Target: Antitoxin Xre/MbcA/ParS-like toxin-binding domain-containing protein, from Sphingomonas.

Target sequence: MSAEAPRPVVPLTGILARWDAVAVRWGLSGDECSALLGLGNEGPVHLVATYDPSSAERRMRLLVEFDPVLIAVLGNEVRIRAWLRRGNRNLGDRSPLEVMSQSPDWIRWLIDALGIAA

Starting antibody Fv, numbered sequentially along each chain: VH: QVQLVQSGAEVKKPGSSVKVSCKASGGSISRLMISWVRQAPGQGLEWMGGIFQLMEFENYAQKFQGRVTITADESTSTAYMELSSLRSEDTAVYYCARLRLGPSISPYRRGSYLDIWGQGTTVTVSS VL: QSALTQPASVSASPGQSITISCTGTSSDIGRYYSVSWYQQHPGKAPKLLIFDDSKRASGVSHRFSGSKSGNTASLTISGLQAEDEADYYCASLDDDARVVFGTGTKVTVL

This is the structural model for those sequences.
Amino acid sequence: MSAEAPRPVVPLTGILARWDAVAVRWGLSGDECSALLGLGNEGPVHLVATYDPSSAERRMRLLVEFDPVLIAVLGNEVRIRAWLRRGNRNLGDRSPLEVMSQSPDWIRWLIDALGIAA
Amino acid sequence: QVQLVQSGAEVKKPGSSVKVSCKASGGSISRLMISWVRQAPGQGLEWMGGIFQLMEFENYAQKFQGRVTITADESTSTAYMELSSLRSEDTAVYYCARLRLGPSISPYRRGSYLDIWGQGTTVTVSS
Amino acid sequence: QSALTQPASVSASPGQSITISCTGTSSDIGRYYSVSWYQQHPGKAPKLLIFDDSKRASGVSHRFSGSKSGNTASLTISGLQAEDEADYYCASLDDDARVVFGTGTKVTVL
């Protein structure tokens, strides 16, 4: 018997509420929110037409997962907001917001780099 | 396995500065969260601050803000804690330790712990 | 920054159990912040015993257990042995991601 009771997946409505709190804590503008979720990319029309709503949800869940890690390391909103927008030499002089906007793999990488448990 | 080895004991005069080193083996110092903790004779543990060089974080206890500088040098895999304007009450054992974040981090739960400690560096401040 | 409150000392005979309390506030232990526990023998660096409120570090005896309720965390040492005579510290985080240690408890084995 390999079946075990899985942890309940947080429903989308719950994730949307947590995302709203993240957006406030990080001081995100509408443009920054869109970029982080992979929305509003300004590529050719055909690229916009291939947008995948589930990709935005996946990014949202990762960003919601990242927020408490940032609080544990940086503590307050002033430090979080500054760090998110400051160029980082280990990110090719791009900011954490820039790299996370480029790919959900970057969001995962940052989570793993900061939030390692034994 | 990561190990942290600290520099030797120091005797300093009041008003001077001390710089204690903490060399990591078994891992790159830049990928470790390193904290500095001191303990005066007969007293408890006191967190001074920490660094995570990979992500360019630094944090300091309010008591030491302006007197302590924590840095790291990836090329030598060494972290440093420099304490300036020394007073006799700065006489203590100074430890470096690796800070880890707890495994159960969520919007409703977070924490940290210090799982690997250096052997300590005794700093004596006397006239 | 405020230290977490621990009893100054606790003593018991070999084989008995003791519990060390660590009391904080609703801004630290009582909020979202988990607790870790450290053992320190004289002249030695601290050693991690418990993290994330109740998880034992690698190689730590099952005689050590941790729990948390409200603003208070507890470390229990069962089957007290002579080598358990040491100082014990709790630690947590505050809202600025600063580590906050407890005041420390000296355990004496009678």
């Amino acid at each position: 018997m390999s079946a075990e009771a899985p942890r309940p997946v947080v429903p989308l409505t719950g994730i949307l509420a947590r995302w709203d709190a993240v957006a406030v804590r990080w001081g995100l503008s509408g443009d920054e929110c869109s970029a982080l979720l992979g929305l509003g990319n300004e590529g050719p029309v055909h690229l916009v037409a291939t947008y995948d709503p589930s990709s935005a949800e996946r990014r949202m869940r990762l960003l919601v997962e990242f927020d408490p890690v940032l609080i544990a390391v940086l503590g307050n909103e002033v430090r979080i907001r500054a760090w998110l927008r400051r160029g980082n030499r280990n990110l090719g002089d791009r900011s954490p917001l820039e790299v996370m906007s480029q790919s959900p793999d970057w969001i995962r990488w940052l989570i793993d780099a900061l939030g390692i448990a034994a | 396995q990561v190990q942290l080895v600290q520099s030797g004991a120091e005797v300093k005069k009041p008003g001077s500065s001390v710089k204690v080193s903490c060399k990591a083996s078994g891992g790159s110092i830049s990928r470790l969260m390193i904290s500095w903790v001191r303990q005066a004779p007969g007293q408890g543990l006191e967190w001074m601050g920490g660094i995570f060089q990979l992500m360019e974080f630094e944090n300091y206890a309010q008591k030491f803000q302006g007197r302590v500088t924590i840095t790291a040098d990836e090329s030598t895999s060494t972290a440093y804690m420099e304490l300036s304007s020394l007073r006799s009450e700065d006489t203590a054992v100074y430890y470096c330790a690796r800070l880890r974040l707890g495994p159960s981090i969520s919007p409703y739960r977070r924490g940290s712990y210090l799982d690997i400690w250096g052997q300590g560096t005794t700093v004596t401040v006397s006239s | 920054q405020s230290a977490l409150t621990q009893p100054a000392s606790v003593s018991a005979s070999p084989g008995q159990s003791i519990t060390i309390s660590c009391t904080g506030t609703s801004s630290d232990i009582g909020r979202y912040y988990s607790v870790s526990w450290y053992q320190q023998h004289p002249g030695k660096a601290p050693k991690l015993l418990i993290f994330d409120d109740s998880k034992r570090a690698s190689g730590v005896s099952h005689r050590f257990s941790g729990s948390k309720s409200g603003n208070t965390a507890s470390l229990t040492i069962s089957g007290l042995q002579a080598e358990d005579e040491a100082d014990y510290y709790c630690a947590s985080l505050d809202d600025d991601a600063r580590v906050v240690f407890g005041t420390g408890t000296k355990v004496t084995v009678l």

All structures and binding effects described here are computed, not measured.

## Trial 1: Arg110Phe

Heavy-chain Arg110Phe, in CDR-H3, gives weaker predicted binding than the starting design, which remains the reference. Arginine lies against target Ile71 and Ala72; phenylalanine keeps these contacts and also reaches target Pro68. Elsewhere, heavy-chain Asn59 loses its hydrogen bond to target Arg79, a loss that may outweigh the added nonpolar contact.

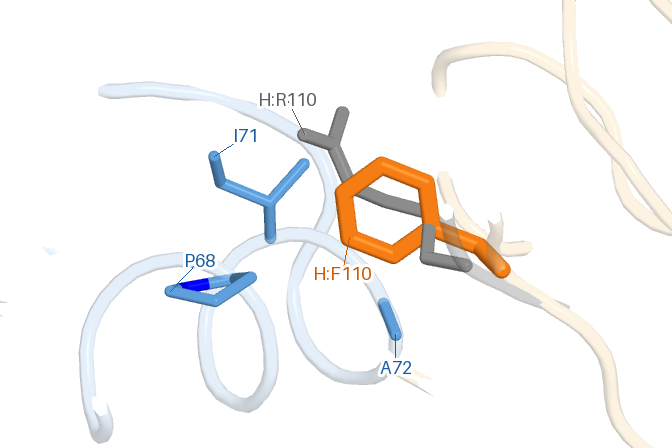
Heavy-chain Arg110Phe, with the old side chain in gray, the new one in orange, and target Pro68, Ile71 and Ala72 in blue. Here and below, any dashes link polar atoms that lie close in one sampled model; the description keeps to bonds found in a majority of the models.

## Trial 2: Ser30Leu, Gln53Ser, Ser106Thr

The heavy-chain changes Ser30Leu (CDR-H1), Gln53Ser (CDR-H2) and Ser106Thr (CDR-H3) together come out ahead in the prediction and become part of the reference. Where Gln53 only grazes target Asn90, Ser53 makes a backbone hydrogen bond to it. Leu30 adds a faint contact with the same asparagine, and position 106 brushes target Pro68 both before and after. The hydrogen bond is a plausible source of the gain, but no change is tested alone.

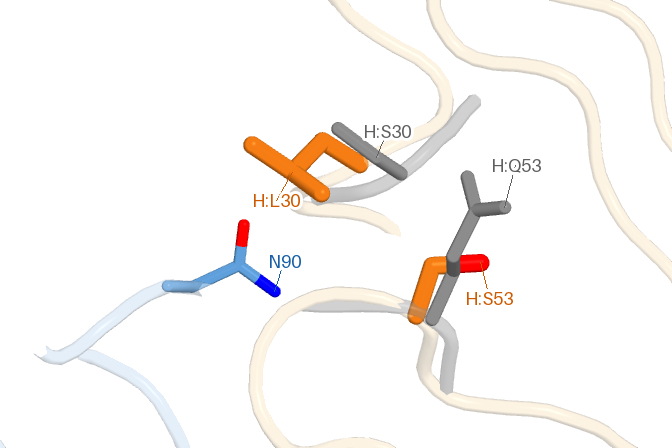
Heavy-chain Gln53Ser and Ser30Leu beside target Asn90.

## Trial 3: Glu56Asp, Ile105Tyr

With heavy-chain Glu56Asp (CDR-H2) and Ile105Tyr (CDR-H3), the modelled interface deteriorates sharply, and neither is kept. The shorter aspartate retains the salt bridge to target Arg89 and gains a backbone hydrogen bond to target Arg86, but no longer rests against target Asn88. Tyrosine covers target Pro68 and Val69 as isoleucine does, extends to target Ala72, and hydrogen bonds to the backbone of that helix.

Other contacts rearrange: heavy-chain Phe52 leaves target Ala113, for example, and heavy-chain Met55 leaves target Trp109. The new hydrogen bonds apparently fail to compensate, though this trial cannot divide the cost between the changes.

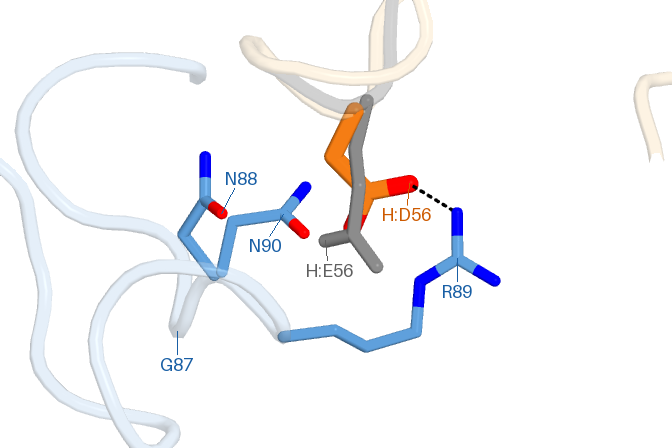
Heavy-chain Glu56Asp with the target loop from Gly87 to Asn90.

## Trial 4: Tyr33Asn

Light-chain Tyr33Asn, in CDR-L1, is computed to be unfavorable and is dropped. Neither side chain has a lasting contact with the target, yet the CDR-H3 contacts change. Heavy-chain Ile105 comes off target Pro68 and Val69, heavy-chain Arg110 moves from target Ile71 to Val69, and heavy-chain Arg109 settles on target Ile71 and Ala72. The tyrosine may therefore help hold CDR-H3 in position.

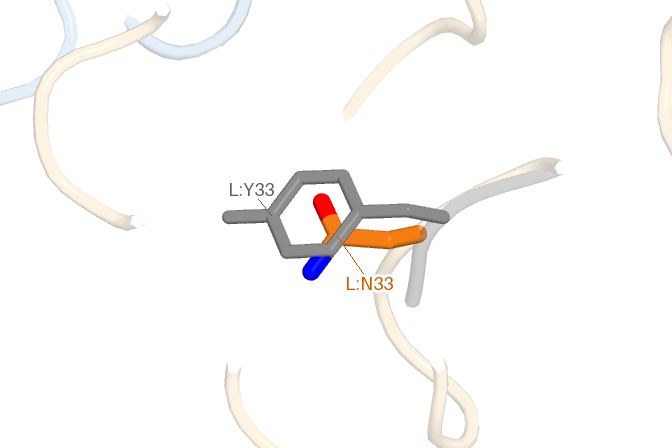
Light-chain Tyr33Asn, with no target residue near enough to draw.

## Trial 5: Pro103Arg, Ser104Glu

Predicted binding is stronger with heavy-chain Pro103Arg and Ser104Glu in CDR-H3, and both are carried forward. Neither position steadily touches the target before or after, so the contacts do not explain the gain. Replacing a rigid proline and adding opposite charges could alter the loop's preferred shape, but that is conjecture.

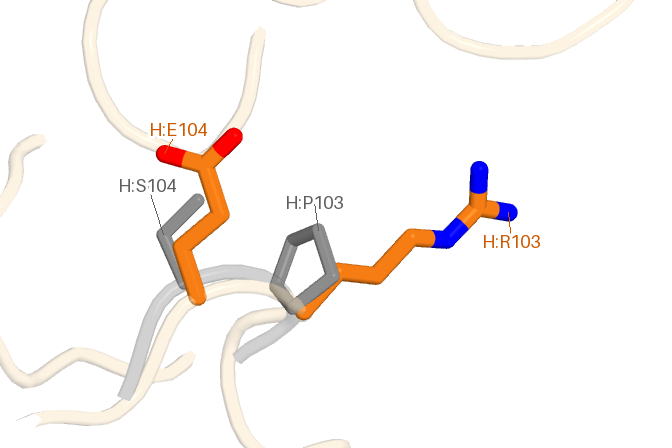
Heavy-chain Pro103Arg and Ser104Glu, with no target residue within drawing range.

## Trial 6: Phe52Trp, Leu101Asn, Arg110Gly

Combining heavy-chain Phe52Trp (CDR-H2) with Leu101Asn and Arg110Gly (CDR-H3) makes the design much less likely to bind, by the model, so the reference stands. Tryptophan keeps target Leu114 but trades target Ala113 for Val73. Asparagine gives up leucine's nonpolar contact with target Ala72 and Val73 for a hydrogen bond to the backbone of target Leu114. Glycine loses arginine's hold on target Ile71 and Ala72.

The antibody also shifts on the target. Uncovering the nonpolar helix surface is a likely cost, although the bulkier tryptophan could contribute too.

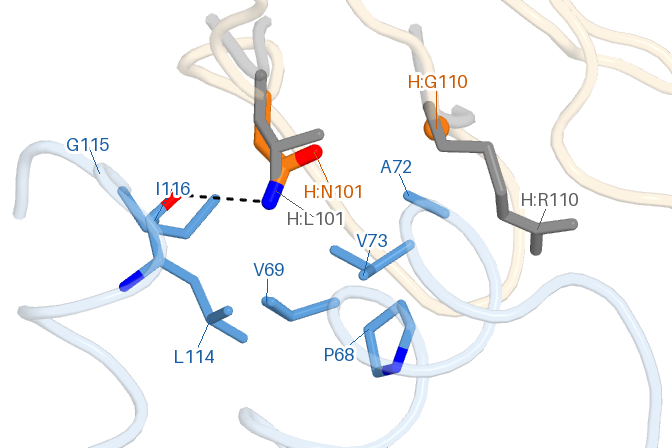
Heavy-chain Leu101Asn and Arg110Gly near target Pro68, Val69, Ala72, Val73 and Leu114.

## Trial 7: Phe57Leu, Arg110Pro

Heavy-chain Phe57Leu (CDR-H2) and Arg110Pro (CDR-H3) leave predicted binding about the same and are not adopted. Leucine stays on target Val73 while exchanging target Leu74 for Trp83. Proline stays on target Ile71 while exchanging target Ala72 for Pro68. Heavy-chain Arg103 also gains a salt bridge to target Glu65, and heavy-chain Ile105 loses target Val69. Both changed positions still supply nonpolar contact, and the gains and losses may simply cancel.

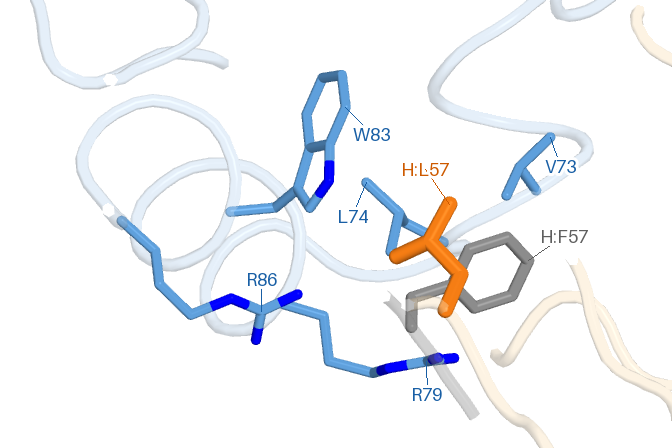
Heavy-chain Phe57Leu among target Val73, Leu74, Arg79, Trp83 and Arg86.

## Trial 8: Glu56Asp, Leu101Lys

Heavy-chain Glu56Asp paired with Leu101Lys comes out far behind in the prediction and is discarded. The antibody cannot be placed reliably on the target, so the new contacts are unknown. In the reference, Glu56 engages the target loop around Arg89, and Leu101 covers target Ala72 and Val73. Shortening the acid while bringing a charge to a nonpolar patch could disturb both areas at once.

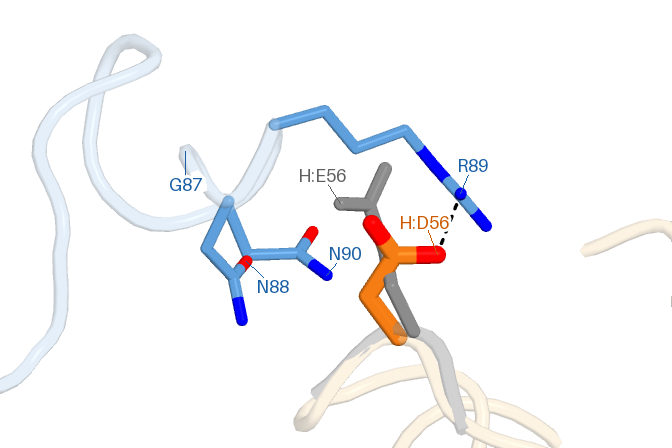
Heavy-chain Glu56Asp alongside target Gly87, Asn88, Arg89 and Asn90.

## Trial 9: Glu56Asp

On its own, heavy-chain Glu56Asp weakens predicted binding, and glutamate stays. Aspartate preserves the salt bridge to target Arg89 and the backbone hydrogen bond to target Arg86. It loses the contact with target Asn88 and the hydrogen bond to the backbone of target Arg89, which suggests that reach matters even when charge is conserved. The setback is smaller than in trials 3 and 8, so the accompanying changes there probably add costs of their own.

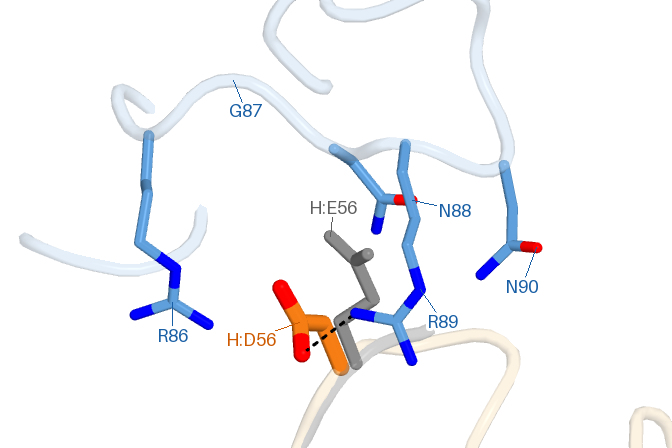
Heavy-chain Glu56Asp with target residues Arg86 through Asn90.

## Trial 10: Leu101Trp

Heavy-chain Leu101Trp, in CDR-H3, is computed to be strongly unfavorable and is not kept. Leucine sits on target Ala72 and Val73, whereas tryptophan leaves Ala72 and spreads over target Val69, Val73, Leu114 and Gly115. Heavy-chain Met33 loses contact with target Leu114. The large ring may crowd this space, and its wider footprint need not mean a better fit.

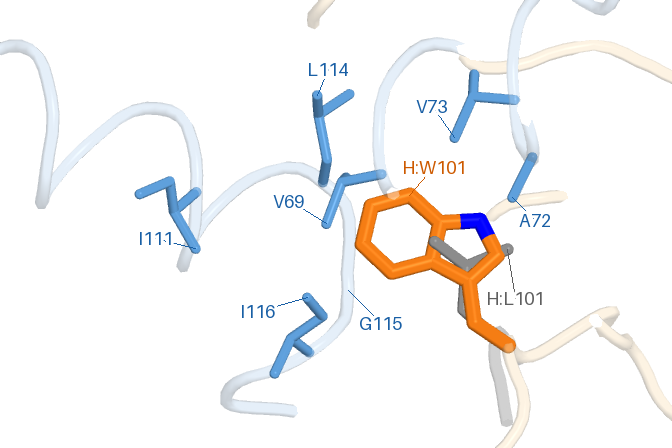
Heavy-chain Leu101Trp amid target Val69, Ala72, Val73, Leu114 and Gly115.

## Trial 11: Phe52Val

The modelled interface improves with heavy-chain Phe52Val in CDR-H2, and this design becomes the reference. Phenylalanine presses against target Ala113 and Leu114, while valine only skims target Val73 and Leu114. Other residues take over: heavy-chain Leu54 reaches target Ala113 and Leu114, and heavy-chain Arg31 reaches target Ala113.

Removing the ring seems to let these neighbors settle against the helix. The gain comes despite losses, including the contacts of heavy-chain Met55 with target Asn88 and Trp109.

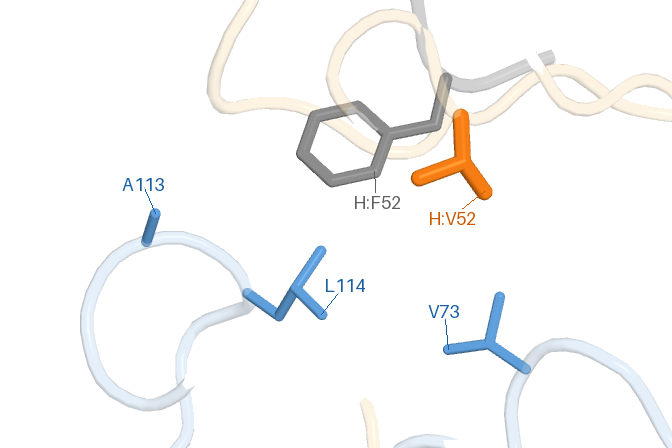
Heavy-chain Phe52Val facing target Val73, Ala113 and Leu114.

## Trial 12: Val52Ile, Glu56Gln

With heavy-chain Val52Ile and Glu56Gln, both in CDR-H2, the design is less likely to bind, by the model, and the reference is unchanged. Isoleucine makes firmer contact with target Val73, but heavy-chain Leu54 comes away from target Leu114. Glutamine hydrogen bonds to target Arg89 and the backbone of target Gly87, yet being neutral it forfeits glutamate's salt bridge. The missing charge, the added bulk at position 52, or both could be responsible.

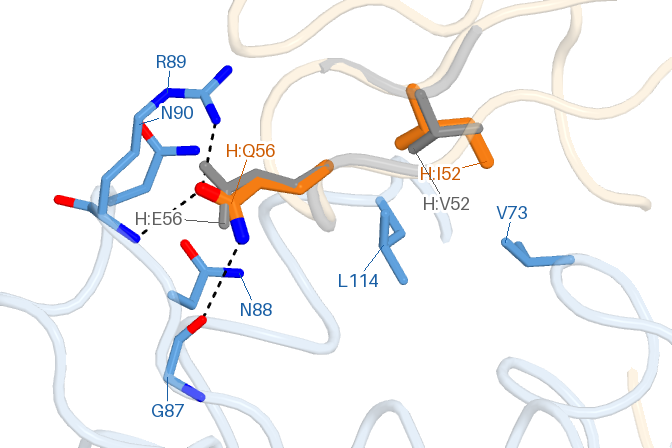
Heavy-chain Glu56Gln and Val52Ile with target Val73, Gly87 to Asn90, and Leu114.

## Trial 13: Asn59Trp

Heavy-chain Asn59Trp, in CDR-H2, comes out roughly level in the prediction and is not carried forward. Asparagine's hydrogen bond to target Arg79 gives way to a glancing contact from the ring, and heavy-chain Leu54 loses target Ala113. The hydrogen bond appears dispensable here, which casts doubt on its loss as the whole explanation for trial 1.

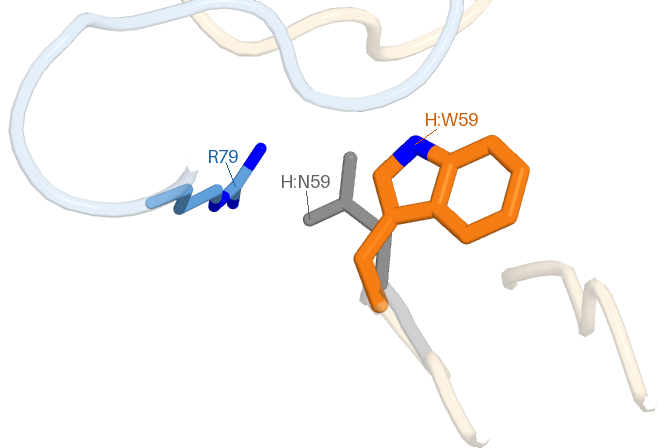
Heavy-chain Asn59Trp next to target Arg79.

## Trial 14: Arg103Thr, Ala97Gly

Predicted binding is weaker with heavy-chain Arg103Thr (CDR-H3) and light-chain Ala97Gly (CDR-L3), so both are dropped. Heavy-chain position 103 has no stable target contact in either form. Glycine loses alanine's slight contacts with target Leu74 and Arg79, and the adjacent light-chain Asp96 loses its hydrogen bond to target Asn76. A more flexible CDR-L3 would fit this result, but an indirect effect through CDR-H3 is also possible.

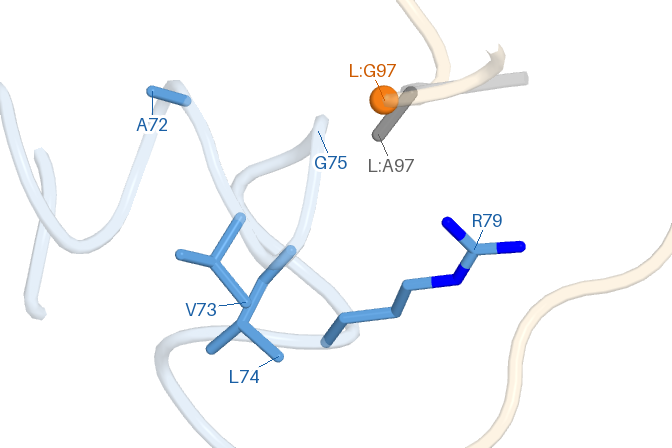
Light-chain Ala97Gly near target Ala72 to Gly75 and Arg79.

## Trial 15: Arg31Ile

Heavy-chain Arg31Ile, in CDR-H1, is computed to be about neutral, and arginine is retained. Either side chain lies against target Ala113, although heavy-chain Leu54 loses that contact in the variant. This suggests that position 31 contributes through its hydrocarbon portion and does not need a charge.

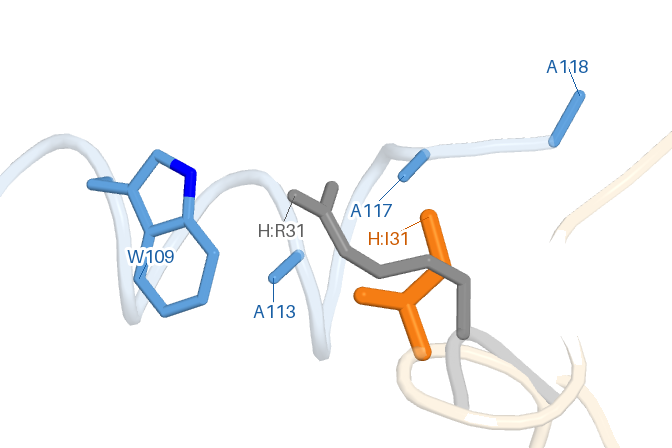
Heavy-chain Arg31Ile with target Trp109, Ala113, Ala117 and Ala118.

## Trial 16: Ser112Leu

Predicted binding hardly moves with heavy-chain Ser112Leu in CDR-H3, and the reference stands. Leucine reaches target Ala72, where serine has no steady contact, and heavy-chain Arg110 gains a hydrogen bond to the backbone of target Gly75. Meanwhile heavy-chain Leu54, Leu101 and Pro107 lose target Ala113, Val73 and Ile71, respectively. The change seems to redistribute contact without a net benefit.

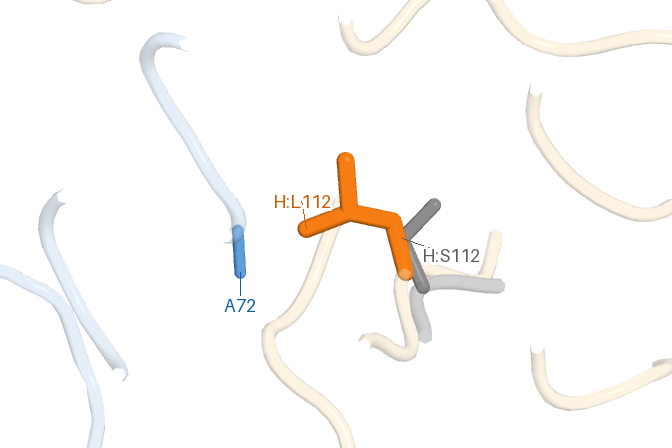
Heavy-chain Ser112Leu beside target Ala72.

## Trial 17: Phe57Val, Leu101Phe

Heavy-chain Phe57Val (CDR-H2) with Leu101Phe (CDR-H3) comes out behind in the prediction, and neither is adopted. Val57 keeps target Leu74 and gains target Trp83, but loses target Val73 and Arg79. Phe101 stays on target Ala72 and Val73 while losing target Val69. The hydrogen bonds from heavy-chain Asn59 to target Arg79 and from light-chain Asp96 to target Asn76 also disappear. Both replacements are nonpolar, so size or shape at one or both positions is the likely problem.

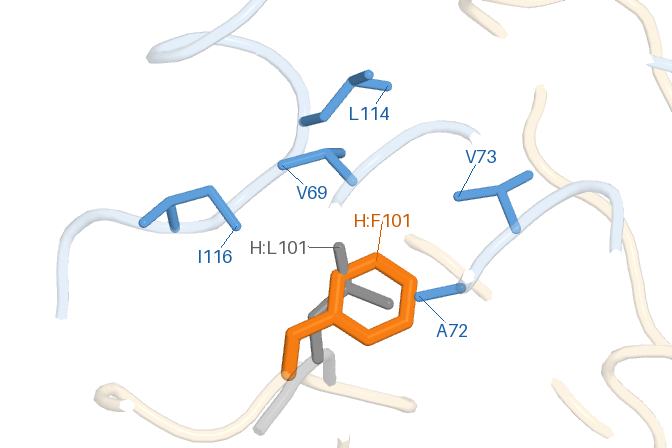
Heavy-chain Leu101Phe among target Val69, Ala72, Val73, Leu114 and Ile116.

## The resulting design

The best design overall is the reference from trial 11, whose predicted binding is much stronger than that of the start and whose interface is modelled with confidence. It carries heavy-chain Ser30Leu, Phe52Val, Gln53Ser, Pro103Arg, Ser104Glu and Ser106Thr, with the light chain unchanged.

Final sequence: VH: QVQLVQSGAEVKKPGSSVKVSCKASGGSILRLMISWVRQAPGQGLEWMGGIVSLMEFENYAQKFQGRVTITADESTSTAYMELSSLRSEDTAVYYCARLRLGREITPYRRGSYLDIWGQGTTVTVSS VL: QSALTQPASVSASPGQSITISCTGTSSDIGRYYSVSWYQQHPGKAPKLLIFDDSKRASGVSHRFSGSKSGNTASLTISGLQAEDEADYYCASLDDDARVVFGTGTKVTVL

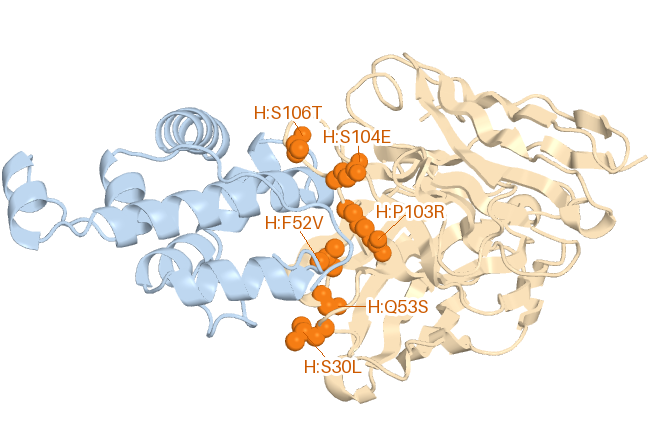
The whole final complex, with the target in pale blue, the binder in pale orange and the side chains that differ from the start as orange spheres.

## What this target wants

The predictions favor closely fitted nonpolar side chains over the target's helices. Heavy-chain Leu54, Met55 and Phe57 together cover target Val73, Leu74, Trp83, Trp109, Ala113 and Leu114, while heavy-chain Leu101, Ile105, Pro107 and Arg110 line the target helix from Pro68 to Val73. A small valine is favored over phenylalanine at heavy-chain position 52. Leucine is the best-supported choice at heavy-chain position 101, where every design with a replacement falls behind, although only tryptophan is tested alone.

Among the polar contacts, the predictions favor glutamate at heavy-chain position 56, apparently for both its reach and its charge opposite target Arg89. The best design also has backbone hydrogen bonds from heavy-chain Ser53 and Leu54 to target Asn90, and a hydrogen bond from light-chain Asp96 to target Asn76. Heavy-chain positions 31, 59 and 112 each tolerate the replacement tried.

The predictions argue against aspartate at heavy-chain position 56, tryptophan at 101 and phenylalanine at 110, and less directly against polar or charged residues at 101. They also favor keeping light-chain Tyr33 and the heavy-chain Arg103 and Glu104 pair, which appear to matter without steadily touching the target.